The target, an SRPBCC family protein from Actinomycetes: MATLKLSQSRAVPVPVEEAFDRVLPYPLPEIFRRRSVAIPPIKEVRDQVGEWGSVGQTRTIVTTDGGTLRETLTSLDRPGSFGYTISPLSGPMKPLIASAIGRWSFDSAGTGTRITWAWDITPTTAGRLLMPAFGAMWNSYARKALEEVEAILLK

The starting design, a 65-residue minibinder: SKKTIKFAIALLIAAAIVSPIAKALYKYFEENYDDYDNRDYSDRVDDLIERIMYRIFEALEKLLE

The predicted pose of the binder on its target:
Amino acid sequence: MATLKLSQSRAVPVPVEEAFDRVLPYPLPEIFRRRSVAIPPIKEVRDQVGEWGSVGQTRTIVTTDGGTLRETLTSLDRPGSFGYTISPLSGPMKPLIASAIGRWSFDSAGTGTRITWAWDITPTTAGRLLMPAFGAMWNSYARKALEEVEAILLK
Amino acid sequence: SKKTIKFAIALLIAAAIVSPIAKALYKYFEENYDDYDNRDYSDRVDDLIERIMYRIFEALEKLLE
């Protein structure tokens, strides 16, 4: 079964090391505050021990509609990228997505950084045929999230 | 709750209606534009699909209430 690969990128006017170091630990609700239909904003994070940035850390993401997802930080290659896995535990994404592999990448772009957020989705059996619609929603959601990241970094 | 279940059903139905439309639209633009790396066109298609998805979802939500 092929997975669905999605990504969105945005260039920001800060150096790569700064972008990586500020984005990695940044509070998720401040980044993911704008909805795309079935994909809700993040309300809060639970069960995080310490600052986010050590491979093997886990946390529970709670969305504004009450859905929950489990995140595990799986790779850290400072300052170029970090990766994680996502498993929906409850909410509207659970019947569609079995799991996703996420990655944030930070590449030099002139004196700034191109930030890429990517997901590699393993859909549920029921979700397989719904992925084109989900992909459009995710693309919009990620574009909005990257706009928030730029705004955060420019403050 | 019954509201949460109805919400999930409406989303699944909306996604089922929209997904073949989305697939066709992405394929059409990819095949018919020489500058397929033009983010402006890709963003416009994403926005159109999102708007269609939102409208169908709202209509289904009212119908299922």
């Amino acid at each position: 079964m092929a997975t669905l690969k999605l990504s969105q990128s945005r260039a920001v006017p800060v150096p790569v090391e700064e972008a990586f170091d500020r984005v990695l630990p940044y509070p998720l609700p401040e980044i993911f505050r704008r909805r795309s239909v079935a994909i809700p904003p993040i309300k809060e994070v639970r069960d995080q021990v310490g600052e986010w940035g050590s491979v093997g850390q886990t946390r529970t993401i709670v969305t504004t509609d009450g859905g929950t997802l489990r995140e595990t930080l799986t790779s850290l290659d400072r300052p170029g990228s970090f990766g994680y896995t996502i498993s929906p535990l409850s909410g509207p994404m659970k019947p569609l997505i079995a799991s996703a592999i996420g990655r944030w990448s930070f590449d030099s772009a002139g004196t700034g950084t191109r930030i890429t957020w990517a997901w590699d989705i393993t859909p549920t059996t029921a979700g397989r045929l719904l992925m084109p619609a989900f992909g459009a929603m995710w693309n919009s959601y990620a574009r909005k999230a990257l706009e928030e990241v730029e705004a955060i970094l420019l403050k | 709750s019954k509201k949460t279940i109805k919400f999930a059903i409406a989303l699944l139905i909306a996604a089922a209606i929209v997904s073949p439309i989305a697939k066709a639209l992405y394929k059409y633009f990819e095949e018919n534009y020489d500058d397929y790396d033009n983010r402006d066109y890709s963003d416009r298609v994403d926005d159109l699909i999102e708007r269609i998805m939102y409208r169908i979802f709202e209509a289904l939500e009212k119908l299922l209430e």

The binder's two helices lay against the target's helical stretch from L129 to K144, flanked by residues around V37 and L96. Much of this site was nonpolar, with a polar, positively charged end at N139, S140, R143 and K144. All the structures and effects we will see were predicted by a model, and real binding may differ.

## Mutant 1

We begin with K23→Y + Y26→M + M53→L in the binder. K23 had rested on target P132, Y26 had grazed P132, A136 and N139, and M53 had sat against V37 and M137. The modelled interface deteriorated, and the starting design remained the incumbent, our best so far. The mutant could not be placed reliably, so its contacts offered no explanation.

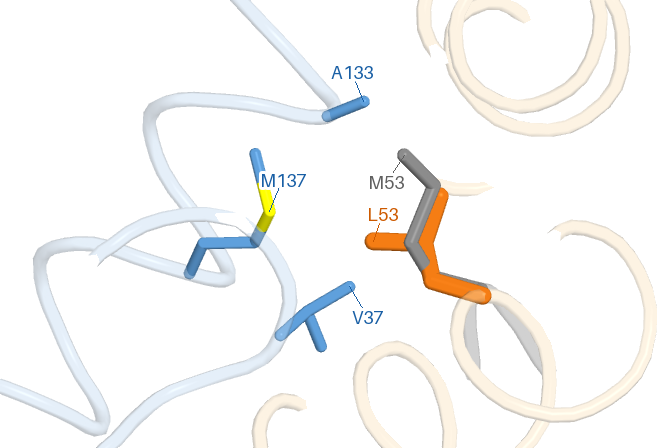
Binder M53→L beside target V37, A133 and M137, with the old side chain gray, the new one orange and target residues blue. Throughout, dashed lines are the polar contacts of just the one model drawn; the description keeps to bonds found in a majority of the models.

## Mutant 2

In S19→F + M53→V, the serine had hydrogen-bonded to the target backbone at L130 and A133, and the methionine had touched V37 and M137. Again the modelled interface deteriorated, leaving no dependable pose. Phenylalanine's side chain cannot make those bonds, though the shorter valine may also have mattered.

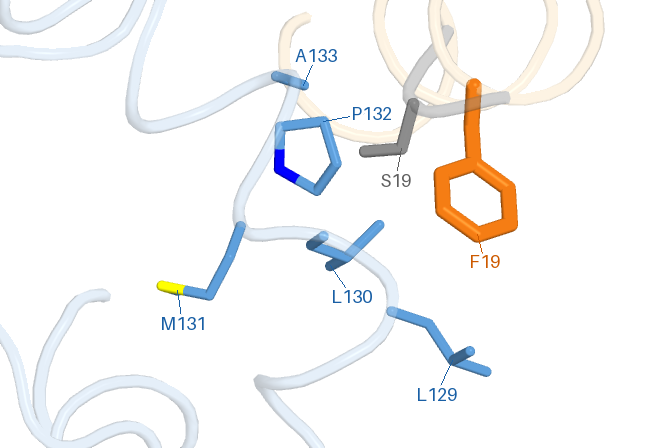
Binder S19→F beside target L130, P132 and A133.

## Mutant 3

Next came L11→V + S19→L + D43→Y. L11 had touched target A38, S19 had bonded to the target backbone, and D43 had formed a salt bridge with target R143. The modelled interface deteriorated, and the binder's position became uncertain. Removing polar partners was one possible cause.

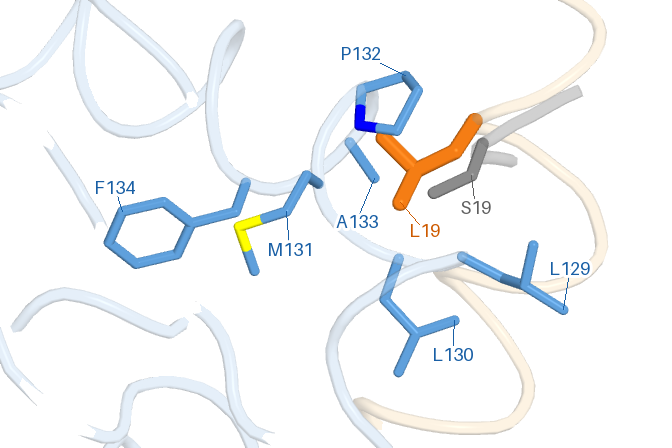
Binder S19→L, laid onto the incumbent's pose, near target L130, P132 and A133.

## Mutant 4

L11→Y + V18→W + A22→I enlarged side chains that had met target A38, A133 and P132, respectively. The result was a deterioration of the modelled interface, with no convincing placement. Perhaps the first helix could not accommodate all that bulk at once.

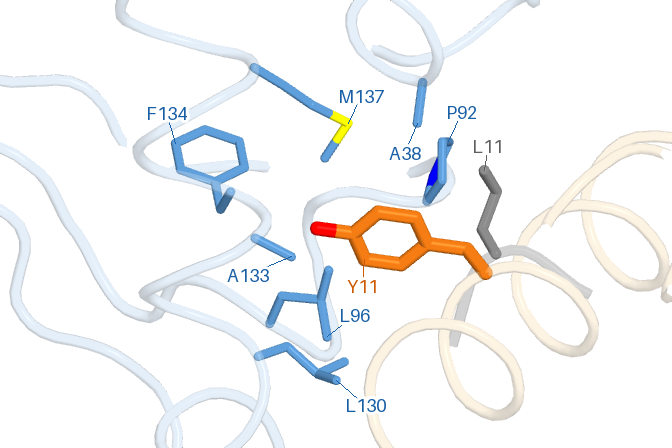
Binder L11→Y among target A38, P92, L96 and M137.

## Mutant 5

On the second helix, D43→W + I49→V replaced a salt-bridge partner of target R143 and a neighbour of target A136. The modelled interface was essentially unchanged, and the incumbent stayed. W43 still lay against R143, as binder D46 now did too, and V49 still reached A136. The lost salt bridge seemed dispensable, perhaps because binder D46 and D47 also paired with that arginine.

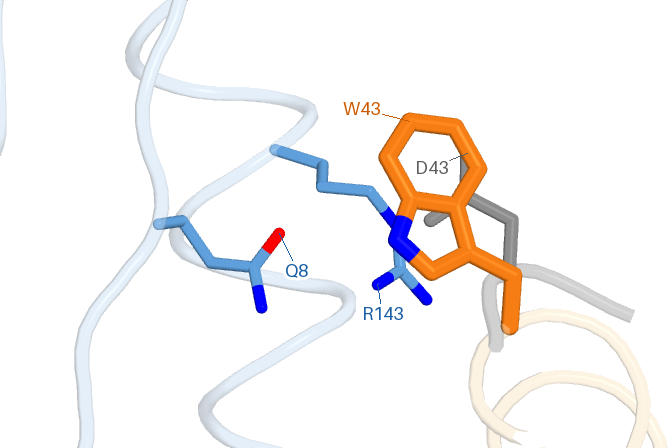
Binder D43→W beside target Q8 and R143.

## Mutant 6

Now consider A22→L + D46→N. A22 had touched target P132, while D46 had hydrogen-bonded to target N139 and paired with R143. The modelled interface deteriorated. Without a trustworthy pose, crowding at position 22 and lost charge at 46 both remained plausible reasons.

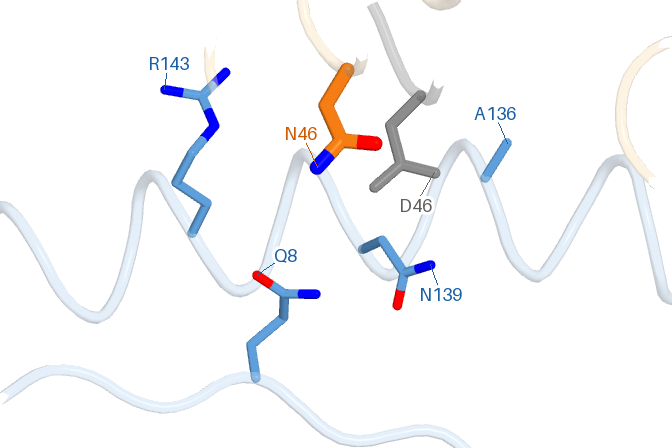
Binder D46→N near target A136, N139 and R143.

## Mutant 7

A single substitution, A15→L, changed an alanine that had touched target L130. The modelled interface improved, and this mutant became the incumbent. L15 reached target L96, A133 and M137 as well as L130, and binder L11 picked up target P92. Leucine probably filled a nonpolar hollow that alanine's methyl group had left open.

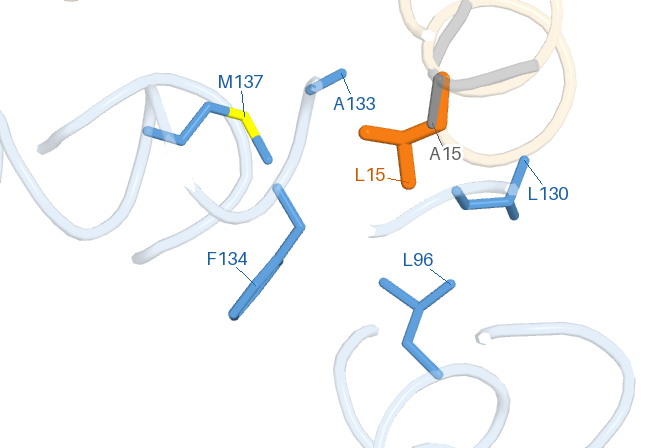
Binder A15→L among target L96, L130, A133 and M137.

## Mutant 8

S19→T + D43→Q altered the serine bonded to target L130 and A133, and an aspartate paired with target R143. Against the new incumbent, the modelled interface deteriorated. T19 kept contact with target P132 but lost the backbone bonds, and Q43 touched R143 without a salt bridge. Since mutant 5 had tolerated losing that bridge, threonine was the likelier cause, despite its hydroxyl.

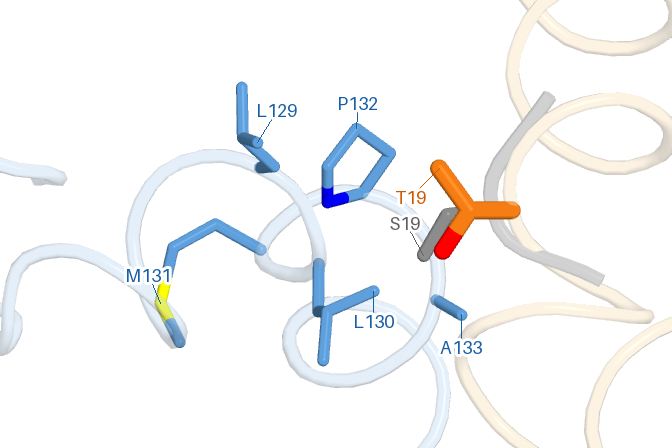
Binder S19→T beside target L130, P132 and A133.

## Mutant 9

In A22→I + R39→K + M53→I, the alanine had met target P132 and the methionine V37, A133 and M137, while the loop arginine had no lasting partner. The modelled interface deteriorated sharply, and no reliable pose emerged. Isoleucine branches close to the backbone, which may have fitted poorly at either helical position.

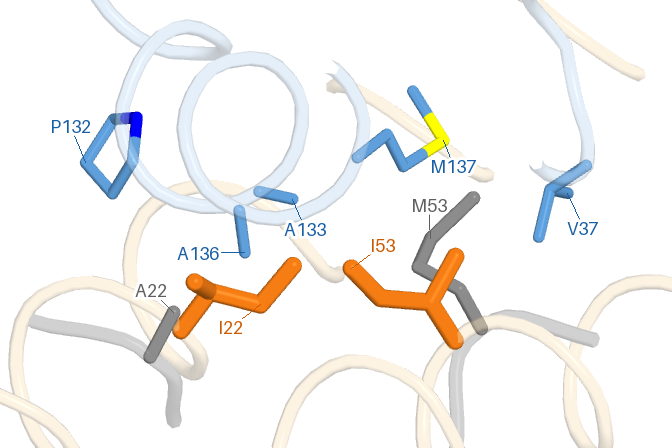
Binder M53→I and A22→I, laid onto the incumbent's pose, near target V37, P132 and M137.

## Mutant 10

Then came L11→Y + D43→Q + I52→L. L11 had touched target A38 and P92, D43 had paired with target R143, and I52 had made no consistent contact. The modelled interface improved, and all three were carried forward.

Y11 added target L96 and M137, while binder F7 gained target A38 and binder L15 gained target F134. Q43 lay against R143 without the salt bridge, and L52 still lacked a partner. The tyrosine's longer reach was an appealing explanation, but it was not tested alone.

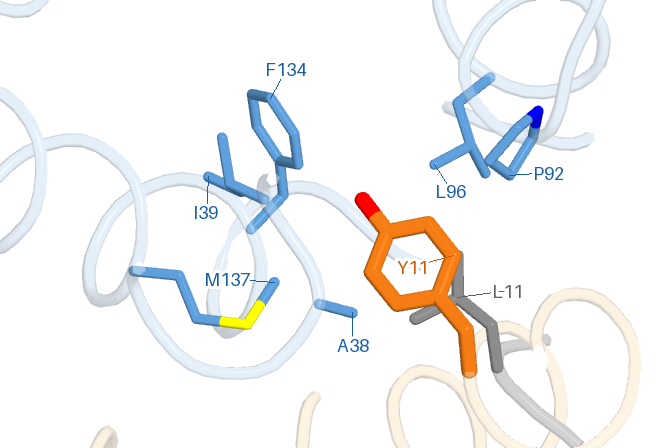
Binder L11→Y among target A38, P92, L96 and M137.

## Mutant 11

L12→I + S19→Q changed a leucine that had only brushed target P95, L96 and L130, along with the serine bonded to the target backbone. A large deterioration of the modelled interface followed, with the pose unresolved. Glutamine can form hydrogen bonds, but may have been too long for this spot, and the isoleucine could also have contributed.

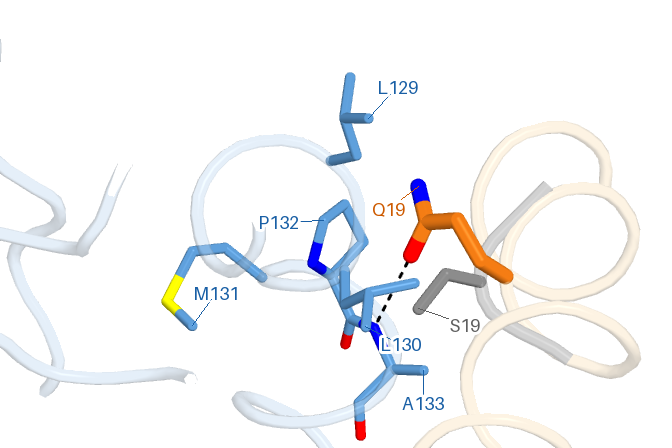
Binder S19→Q beside target L130, P132 and A133.

## Mutant 12

Take Y11→L + K23→I + M53→I. On the target, the tyrosine had touched A38, P92, L96 and M137, the lysine P132, and the methionine V37, A133 and M137. Here the modelled interface deteriorated. I23 still met P132, but L11 kept only A38, and binder I53 and F57 both lacked the earlier contact with V37. Despite some gains elsewhere, thinner nonpolar packing was the likely reason.

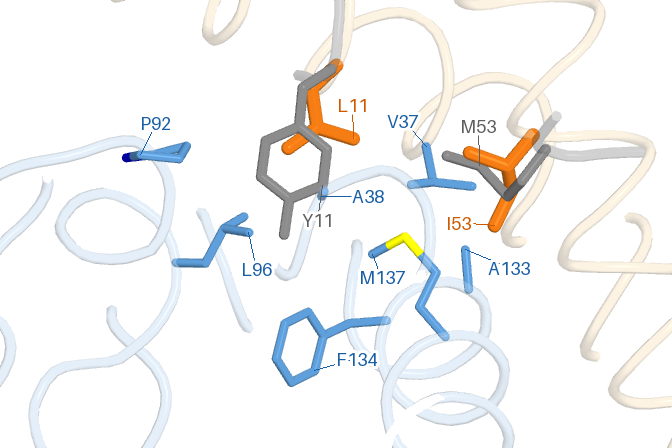
Binder Y11→L and M53→I near target V37, A38, L96 and M137.

## Mutant 13

Y11→F + D46→F removed that same tyrosine's hydroxyl and replaced an aspartate that had touched target A136, bonded to N139 and paired with R143. The modelled interface deteriorated markedly. F11 kept the tyrosine's partners, whereas F46 lost both hydrogen bond and salt bridge. Binder R39 also came near the like-charged target R114. Suspicion fell mainly on position 46, though the substitutions were not separated.

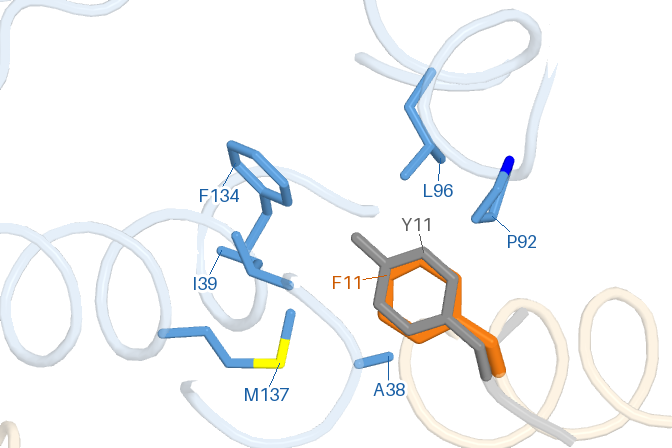
Binder Y11→F among target A38, P92, L96 and M137.

## Mutant 14

D46→I changed only that aspartate, the partner of target N139 and R143. The modelled interface deteriorated. I46 still lay against target A136 and N139, but without the polar bonds, and binder Q43 lost R143. A new hydrogen bond from binder Y26 to the backbone of target P132 evidently did not compensate. Packing alone seemed insufficient at this charged end of the site.

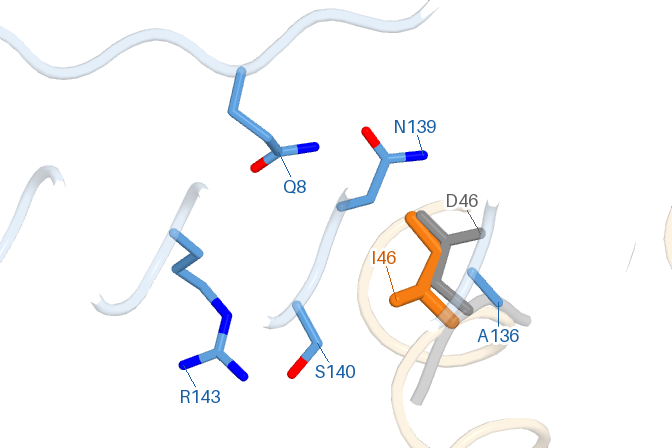
Binder D46→I near target A136, N139 and R143.

## Mutant 15

In K23→I + E50→D, the lysine had rested on target P132, and the glutamate had hydrogen-bonded to S36 and S140 and paired with K144. The modelled interface deteriorated steeply, leaving no credible placement. Aspartate kept the charge but may have been too short to span those partners, although K23→I could have shared the blame.

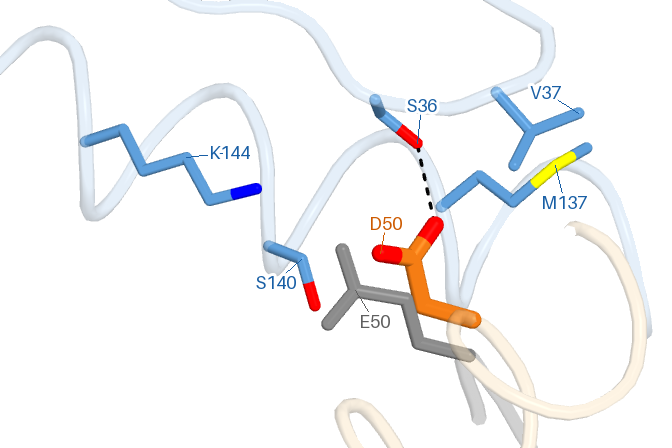
Binder E50→D near target S36, S140 and K144.

## Mutant 16

F7→D + A8→S put polar residues early in the first helix, where F7 had touched target A38 and A8 had no regular partner. The modelled interface improved, making this the incumbent. D7 made no persistent contact, and S8 only skimmed target P92.

Binder Y11, however, gave up target P92 and L96 to lie against V37 and hydrogen-bond to its backbone. Binder L15 gained target M137, while binder M53 lost target A133. The benefit may therefore have been indirect, and neither substitution could be credited alone.

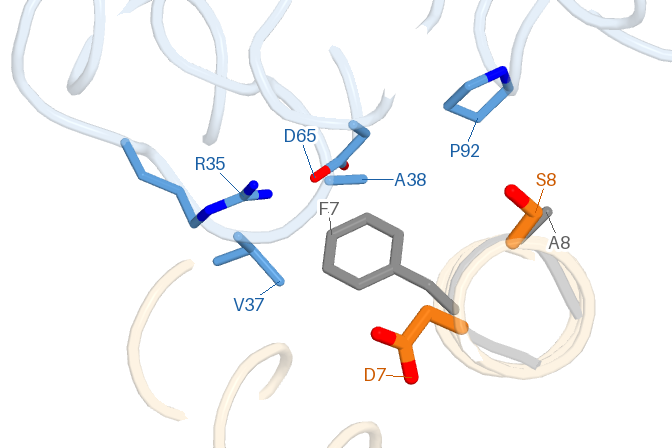
Binder F7→D and A8→S near target V37, A38 and P92.

## Mutant 17

S19→N + E61→K replaced the serine bonded to target L130 and A133, and a glutamate with no stable target contact. The modelled interface deteriorated severely. N19 bonded to the target backbone at L129 and A133, and K61 found no partner. Amid some gains, binder Y11, L15 and V18 lost their packing against target V37, F134 and A133, respectively. The larger asparagine may have nudged the helix, though an effect of the charge reversal could not be excluded.

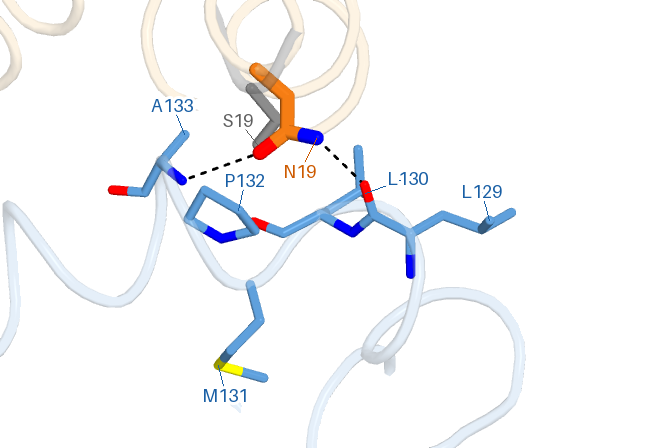
Binder S19→N beside target L129, L130, P132 and A133.

## What the predictions favored

The best design was mutant 16: SKKTIKDSIAYLIALAIVSPIAKALYKYFEENYDDYDNRDYSQRVDDLIERLMYRIFEALEKLLE

It carried F7→D + A8→S + L11→Y + A15→L + D43→Q + I52→L, and its modelled interface was confidently placed and greatly improved over the start.

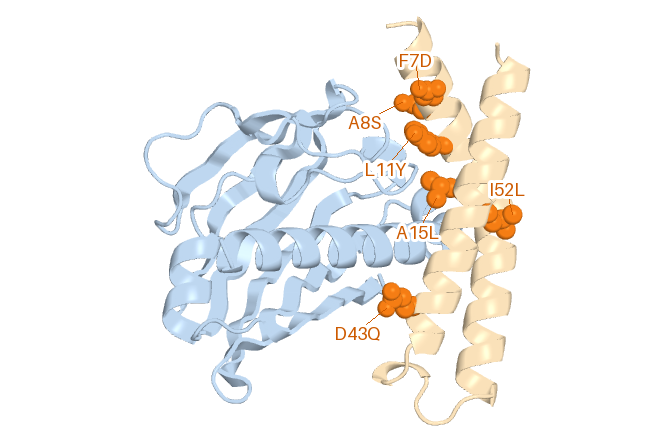
The whole final complex, with the target pale blue, the binder pale orange and side chains that differ from the start as orange spheres.

So what did this target want? On the binder's first helix, the predictions favored leucine at 15, the only gain isolated by a single substitution, nestled among target L96, L130, A133, F134 and M137. Tyrosine at 11 ended up combining packing with hydrogen bonds to target R35 and the backbone of V37. Serine at 19 seemed sized to meet the target backbone, with binder L12, V18, A22 and K23 packing nearby.

On the second helix, they favored aspartate at 46 for target N139 and R143, glutamate at 50 for S36, S140 and K144, and flexible methionine at 53 against V37 and M137. Position 43 could do without its charge, and position 7 without its ring.

The predictions argued against a nonpolar residue at 46. They also disfavored every mutant that enlarged binder S19 or A22, shortened E50, or replaced K23 or M53, though those substitutions always came with others. Overall, they favored a filled nonpolar patch, small side chains facing target P132, and acids able to reach the site's positive end.